# Refining a minibinder against a bacterial DUF1842 domain-containing protein

Target sequence: MELLRKATARYRDINVALSEGWVQATPCVSGPMLGAMGIHFTLPGRIGDGQLKADEPELLIYEPIGNGKYRLVGVEYVVLKDEWEQSNPNGGAPVLEGHLLNFVGEPNRYGLPAFYEIHVWAWRDNPLGTFADFNTRVSCEKQPLADGTS

Starting binder sequence: MMTRKEMRKLLREIERALKSPAAFRAFKRDYARRNRGNSSAAMLSRIYRVLQSSRYDKHQKRFVLEVSAFRLERRLKR

Backbone model:
Amino acid sequence: MELLRKATARYRDINVALSEGWVQATPCVSGPMLGAMGIHFTLPGRIGDGQLKADEPELLIYEPIGNGKYRLVGVEYVVLKDEWEQSNPNGGAPVLEGHLLNFVGEPNRYGLPAFYEIHVWAWRDNPLGTFADFNTRVSCEKQPLADGTS
Amino acid sequence: MMTRKEMRKLLREIERALKSPAAFRAFKRDYARRNRGNSSAAMLSRIYRVLQSSRYDKHQKRFVLEVSAFRLERRLKR
Repeated sequence: MELLRKATARYRDINVALSEGWVQATPCVSGPMLGAMGIHFTLPGRIGDGQLKADEPELLIYEPIGNGKYRLVGVEYVVLKDEWEQSNPNGGAPVLEGHLLNFVGEPNRYGLPAFYEIHVWAWRDNPLGTFADFNTRVSCEKQPLADGTS
Repeated sequence: MMTRKEMRKLLREIERALKSPAAFRAFKRDYARRNRGNSSAAMLSRIYRVLQSSRYDKHQKRFVLEVSAFRLERRLKR
């Protein structure tokens, strides 16, 4: 947790992430009842190399909070199934910092080939747990409309 | 399986599509006409399905293209 928080602290200002080339990968994704996954931003080139590094998450997760402002709430680690298995033919599913990653098949929320992933709510406490898919304290209600209004 | 020539062509097309919204829209239109989702190459078929699906917004469609380009780059370097 500490390494991840140190590596991503500057991204609490979303403009720092944008200036470094992070781009939006999803709309804000709501849960079925309470909570959300937030808006996922990716850095081109991180997904697809078949590697997982604790200080280099593949996605940053933001909550829209109105007036064009965003709050960093967590990260997601992602590695494509085929690339992981090519590099680790007998290793099984990835483990990162003692946590087994979840398998996600096709179709999925990204439109990608099958992948392994884990969410980490490093920047917004989650009553459901730090590694749960949805955070009940994250909301998509303030997501800007296509014309920039919330 | 795509040939290396086909992979280079697709990579250049994707790179062009990612440079502007107009180029992206043109790529989507031309790709659907050219492919119709019947390719035996998994990457080509997935791109078609994602670009034609209302399930994915413009950000998700762009993301699929970015990941595809990166995978092509790695394959071409081998």

All structures and binding effects here are predicted by computation, not measured in a laboratory.

## Mutant 1

Q: Is binder Tyr56Thr a gain-of-affinity substitution over the reference (the best design so far, here the starting binder)?

A: No, predicted affinity drops sharply. From a binder loop, Tyr56 lies against target Tyr110 and Gly111 and hydrogen-bonds to the backbone of target Asn108. Threonine makes no lasting contact, probably because it is too short to reach this target loop.

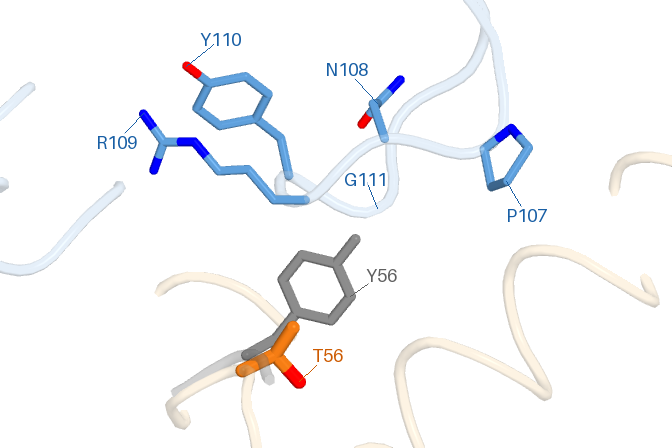
Tyr56Thr beside target Asn108, Tyr110 and Gly111, with the old side chain gray, the new one orange and target residues blue. In every panel, a dashed line is a polar contact in that particular model; a bond that most other predictions lack is treated as absent in the text.

## Mutant 2

Q: True or false: with Val64Glu and Glu66Arg, the binder no longer binds as well as the reference.

A: True, it is predicted to bind far less well, and no reliable pose emerges. In the reference's helix 4, Val64 rests against target Gly111, while Glu66 only grazes target Val23, Thr42 and Pro44. Burying a charge against glycine could be costly, but the two effects cannot be separated.

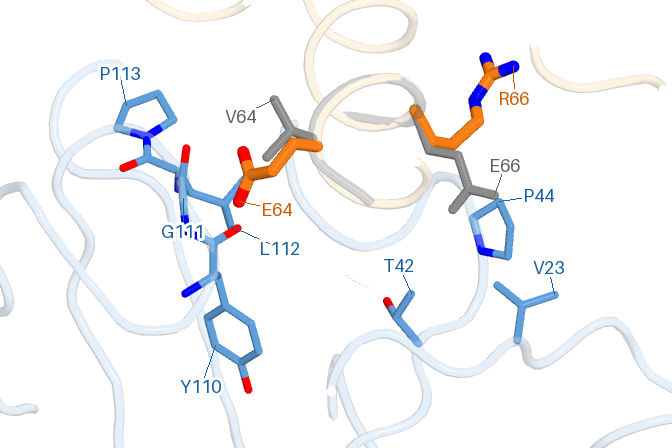
Val64Glu and Glu66Arg laid onto the reference pose, near target Val23, Thr42, Pro44 and Gly111.

## Mutant 3

Q: Would Phe70Leu be considered an affinity-maturing change?

A: No, it erodes predicted affinity. Phe70, in helix 4, covers target loop residues Gly45, Gly48 and Asp49, whereas leucine reaches only Gly45. Binder Tyr56 and Gln60 also lose their hydrogen bonds to the target backbone, so the effect may spread along the interface.

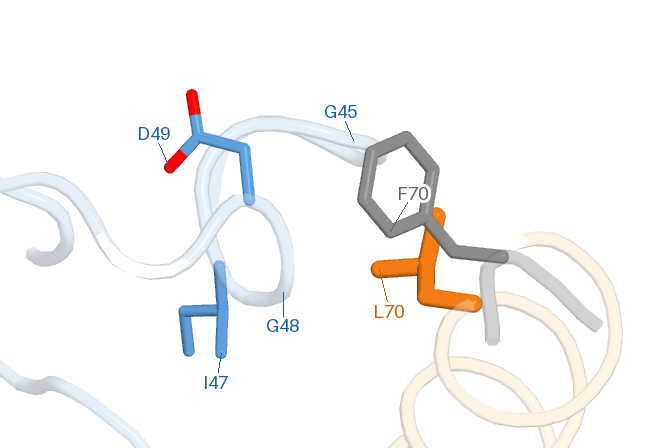
Phe70Leu beside target Gly45, Gly48 and Asp49.

## Mutant 4

Q: What binding outcome is expected for Ala32Leu with Phe63Leu?

A: Likely improved relative to the reference. Position 32, in helix 2, stays clear of the target. In helix 4, Phe63 touches target Ala25, Thr42, Ile47, Tyr110 and Leu112, while leucine holds only Leu112. Binder Arg49 gains a salt bridge to target Glu106, but the contacts offer no clear explanation, and neither substitution can take the credit alone. Both carry forward.

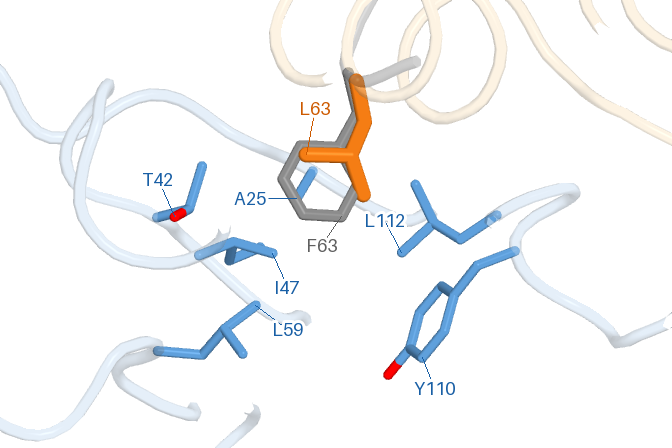
Phe63Leu among target Ala25, Thr42, Ile47, Tyr110 and Leu112.

## Mutant 5

Q: Do Arg49Ile, Glu66Asp, Val67Ile and Phe70Glu together give a gain in affinity?

A: No, predicted affinity falls steeply, with no dependable pose. Isoleucine at 49, in helix 3, cannot form the salt bridge to target Glu106. In the reference's helix 4, Glu66 meets target Pro44, Val67 meets target Ile47 and Leu112, and Phe70 meets target Asp49. Glutamate at 70 might repel that aspartate, though any of the substitutions could contribute.

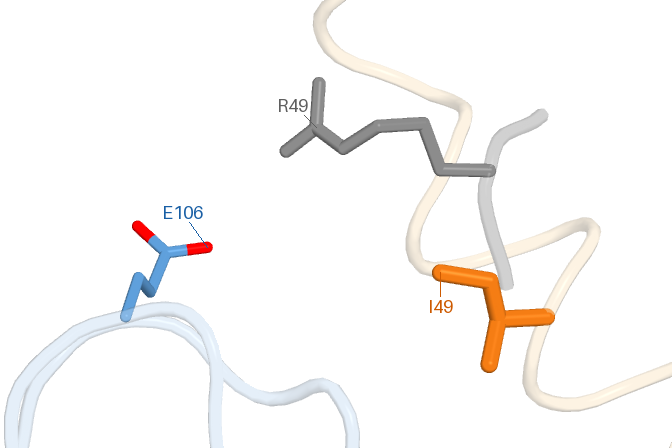
Arg49Ile laid onto the reference pose, near target Glu106.

## Mutant 6

Q: True or false: with Phe70Thr, the binder no longer binds as well as the reference.

A: False; it is predicted to bind better now. Threonine keeps target Gly45 and Gly48 and lets go of Asp49. Binder Glu66 gains a hydrogen bond to the target's Gly45 backbone, and binder Arg71 settles against target Leu80 and Glu83. A small polar residue may let helix 4 sit more snugly on this glycine-rich loop than phenylalanine or leucine does. Thr70 carries forward.

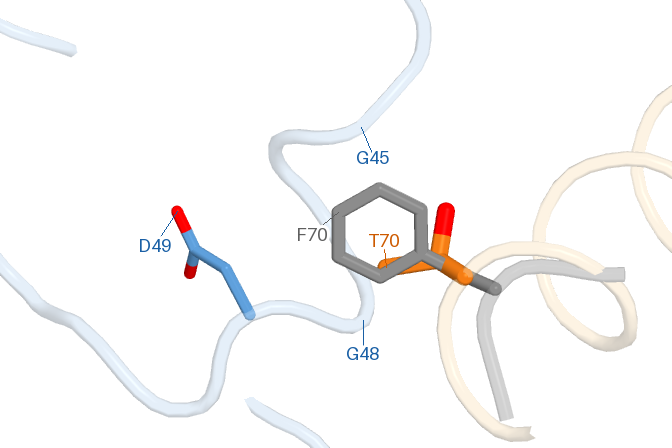
Phe70Thr beside target Gly45, Gly48 and Asp49.

## Mutant 7

Q: Would Ala41Asp, Leu63Phe, Glu66His and Arg78Gln together be considered affinity-maturing?

A: Yes, they mature predicted affinity. Leu63 here touches target Ala25 and Leu112; phenylalanine adds target Thr42, Ile47, Leu59 and Tyr110. His66 keeps target Pro44 but loses the hydrogen bond to Gly45. Terminal Gln78 hydrogen-bonds to target Gln86 as arginine did, and loop position 41 stays off the interface. Fuller burial at 63 may help, but it is not tested alone. All four substitutions carry forward.

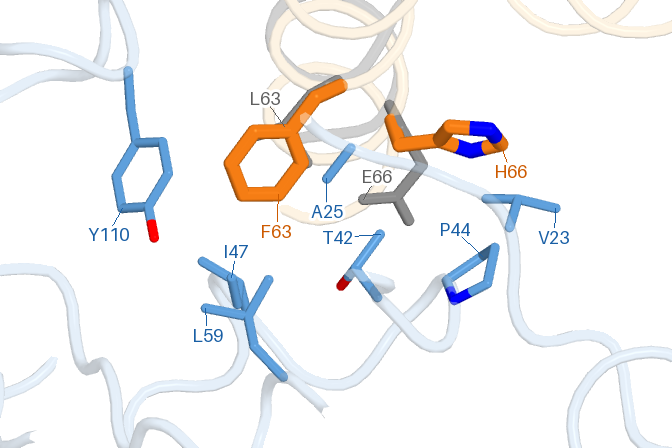
Leu63Phe and Glu66His near target Ala25, Thr42, Pro44, Ile47, Leu59 and Tyr110.

## Mutant 8

Q: How is binding expected to respond to Asp57Val with Val64Lys?

A: It is likely to be severely impaired, and the pose becomes uncertain. In the reference, loop residue Asp57 touches target Pro27 and Val64 touches target Gly111. Both charges tried at 64 accompany large losses, hinting that this spot needs a compact nonpolar residue, though each comes with a second substitution.

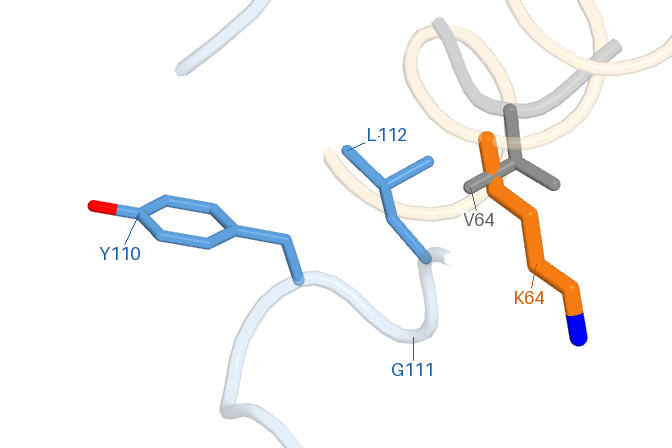
Val64Lys near target Tyr110, Gly111 and Leu112.

## Mutant 9

Q: Is Ser39Ile a gain-of-affinity substitution?

A: No, it greatly reduces predicted affinity. Neither residue at this binder loop position engages the target, so direct contacts do not explain the loss. Elsewhere, some contacts form while others break, including binder Arg46 with target Leu112 and binder Arg74 with target Gln86. A bulky, branched residue may disturb the loop's shape.

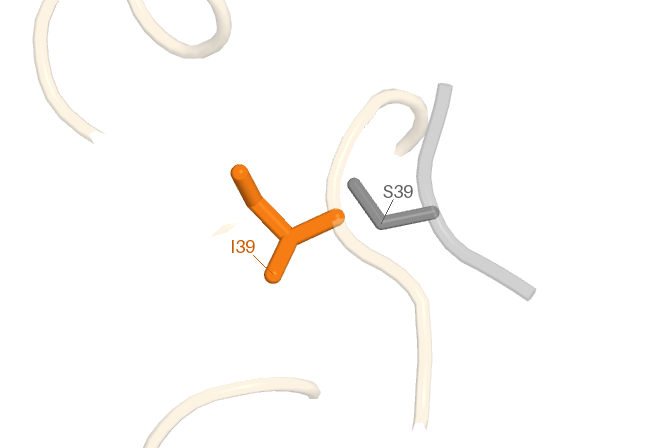
Ser39Ile, with the earlier binder laid onto the new pose and no target residue close enough to draw.

## Mutant 10

Q: True or false: with Lys5Ala and Tyr56Phe, the binder no longer binds as well as the reference.

A: False; it is predicted to bind about as well. Position 5, in helix 1, is off the interface. Phe56 loses the hydrogen bond to target Asn108 but still lies against target Tyr110 and Gly111. Taken with Tyr56Thr, this suggests that the ring matters more than the hydroxyl. The reference stands.

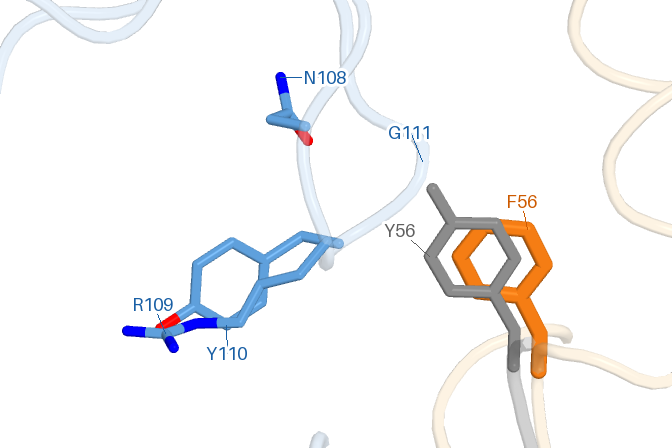
Tyr56Phe beside target Asn108, Tyr110 and Gly111.

## Mutant 11

Q: Would Val50Ile, Asp57Met, Arg71Gly and Arg74Lys together be considered affinity-maturing?

A: No, they badly erode predicted affinity and leave no trustworthy pose. In the reference, Val50 in helix 3 touches target Gly111, and Asp57 touches target Pro27. In helix 4, Arg71 forms a salt bridge with target Glu83, and Arg74 hydrogen-bonds to target Gln86, Ser87 and the Asp49 backbone. Glycine removes the bridge and lysine offers fewer hydrogen-bond donors, both plausible but unproven causes.

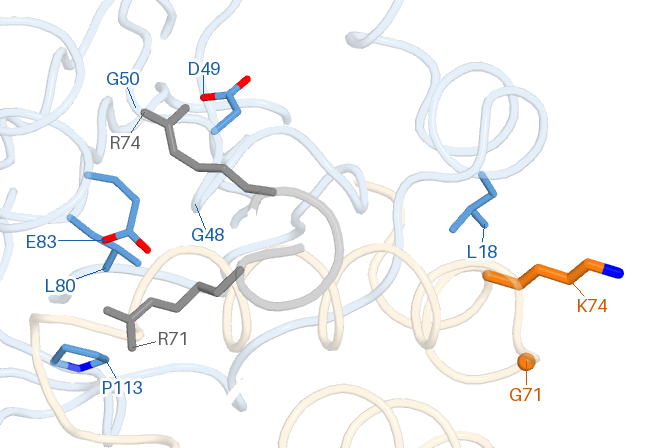
Arg71Gly and Arg74Lys laid onto the reference pose, near target Asp49, Leu80 and Glu83.

## Mutant 12

Q: What binding outcome is expected for His59Gln?

A: Likely impaired relative to the reference. Early in helix 4, His59 lies along target Gln24, Ala25 and Thr26, whereas glutamine keeps only Gln24. The flat ring probably covers this loop better than a flexible amide can.

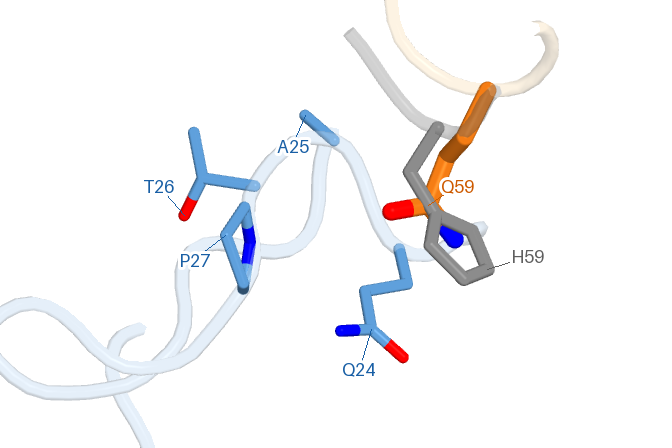
His59Gln beside target Gln24, Ala25 and Thr26.

## Mutant 13

Q: Do Ala23Gly and Gln52Arg together give a gain in affinity?

A: No, predicted affinity is essentially unchanged. These positions, in helices 2 and 3, make no sustained target contact before or after. Binder Arg49 regains its salt bridge to target Glu106 and binder Gln60 loses a hydrogen bond to target Arg109, among other shifts with little net effect. Neither substitution is kept.

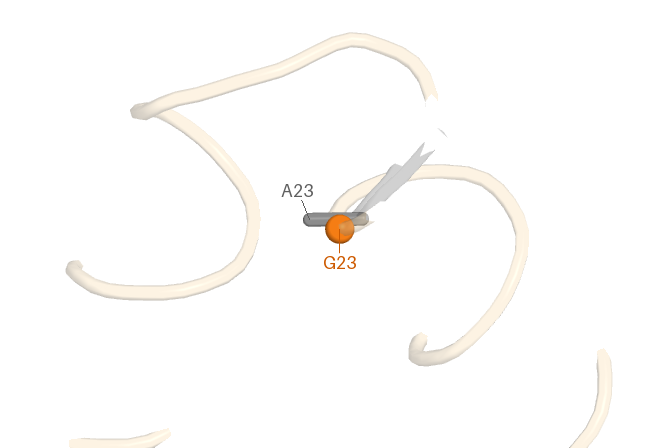
Ala23Gly, with no target residue close enough to draw.

## Mutant 14

Q: True or false: with Arg55Lys, Arg71Trp, Arg74Phe and Gln78Ile, the binder no longer binds as well as the reference.

A: True, modelled binding is far weaker, and no convincing pose is found. Loop residue Arg55 only skims target residues 107 to 109. The other three substitutions put hydrophobic groups where the reference makes polar bonds to target Asp49, Glu83, Gln86 and Ser87. That mismatch is a likely cause, although their shares are unknown.

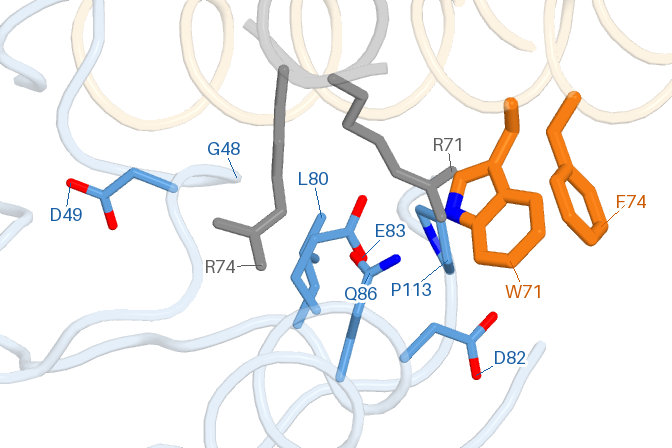
Arg71Trp and Arg74Phe laid onto the reference pose, near target Asp49, Leu80, Glu83 and Gln86.

## Mutant 15

Q: Would Gln60Ser with Gln78Arg be considered affinity-maturing?

A: No, the pair erodes predicted affinity. Gln60, in helix 4, links two target loops, touching Thr26 and Pro27 and hydrogen-bonding to the backbones of Ala25 and Arg109. Serine seems too short for this and makes only glancing contacts. Arg78 also loses the hydrogen bond to target Gln86, so either substitution may be responsible.

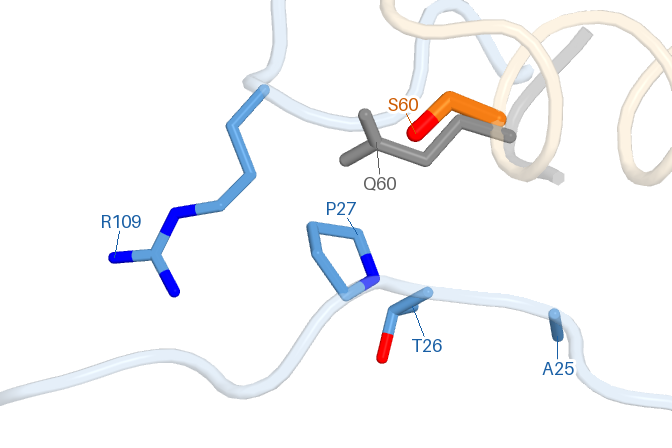
Gln60Ser beside target Ala25, Thr26, Pro27 and Arg109.

## Mutant 16

Q: How is binding expected to respond to Thr70Phe?

A: It is likely to be strongly impaired. The ring adds target Asp49 to threonine's contacts with Gly45 and Gly48. However, binder Phe63 loses target Leu59 and Tyr110, and binder Gln60 loses its bond to target Arg109. This agrees with mutant 6 and suggests that bulk here keeps the rest of the helix from seating well.

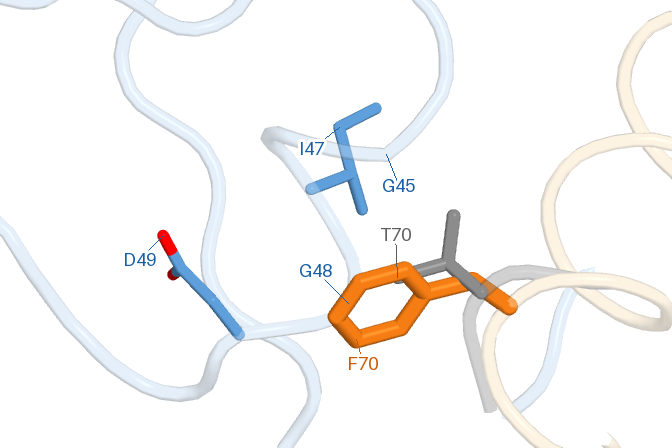
Thr70Phe beside target Gly45, Gly48 and Asp49.

## Mutant 17

Q: Is Phe63Ser a gain-of-affinity substitution?

A: No, it reduces predicted affinity. Serine keeps target Ala25 but gives up Thr42, Ile47, Leu59, Tyr110 and Leu112. Since both leucine and phenylalanine appear in improved designs, this largely nonpolar pocket seems to favor a sizable hydrophobic side chain.

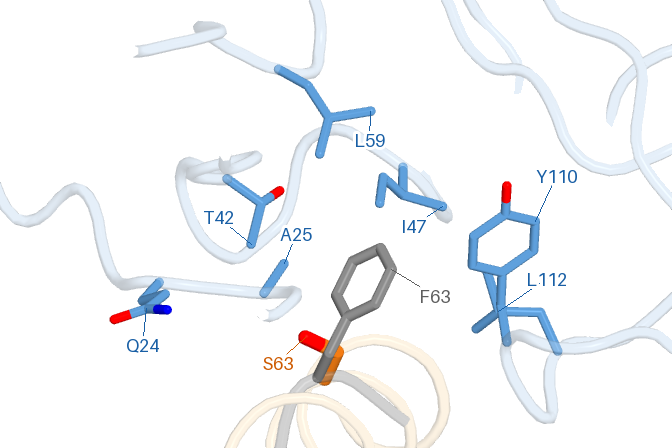
Phe63Ser among target Ala25, Thr42, Ile47, Leu59, Tyr110 and Leu112.

## Mutant 18

Q: True or false: with Val67Leu, the binder no longer binds as well as the reference.

A: True, it is predicted to bind less well. Val67, in helix 4, fits against target Ile47 and Leu112. Leucine keeps Ile47 but trades Leu112 for Leu80 and Pro113, while binder Tyr56 and Gln60 lose hydrogen bonds to the target backbone. The longer side chain may push the helix out of position.

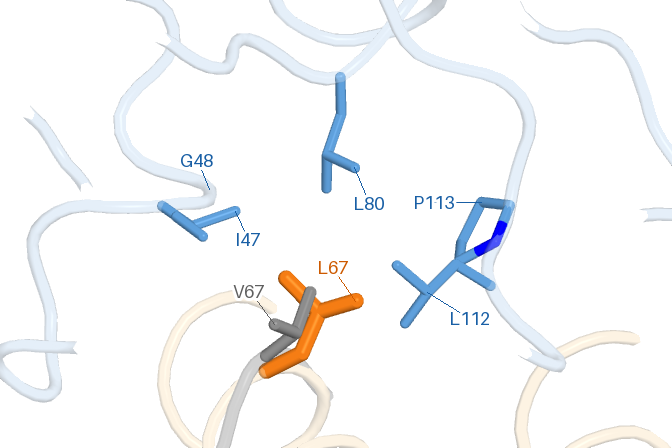
Val67Leu among target Ile47, Leu80, Leu112 and Pro113.

## The final design and what the target favors

The best design is mutant 7, which carries Ala32Leu, Ala41Asp, Glu66His, Phe70Thr and Arg78Gln. It is predicted to bind far better than the starting binder, with a confidently modelled interface.

Final binder sequence: MMTRKEMRKLLREIERALKSPAAFRAFKRDYLRRNRGNSSDAMLSRIYRVLQSSRYDKHQKRFVLHVSATRLERRLKQ

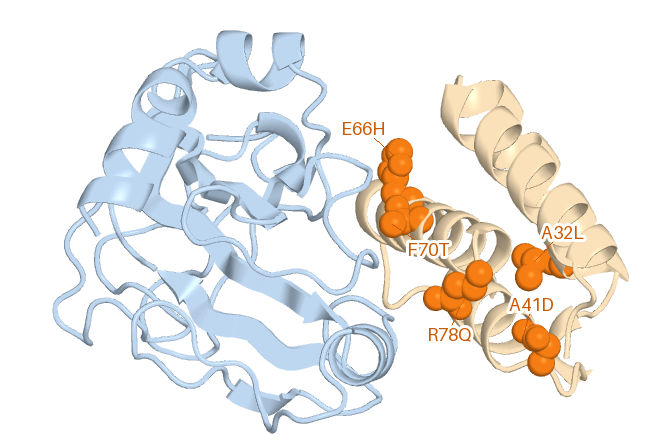
The final complex, with the target pale blue, the binder pale orange and side chains that differ from the start as orange spheres.

The predictions favor an interface carried mainly by binder helix 4. At its center, they prefer a large hydrophobic residue at 63 and compact valine at 67, both against target Ile47 and Leu112, and small, polar threonine at 70. Toward one end, they favor an aromatic ring at 56 and histidine at 59.

Other preferences are less certain because they rest on combined substitutions: glutamine at 60, valine at 64, and arginines at 71 and 74 facing the polar patch around target Glu83. Binder Arg46 forms a salt bridge with target Glu106 but is never varied.

The predictions argue against extra bulk at 67 or 70, small polar residues at 56 or 63, and isoleucine at 39, even though it lies off the interface. More tentatively, they disfavor charge at 64 and hydrophobic replacements for the arginines at 71 and 74.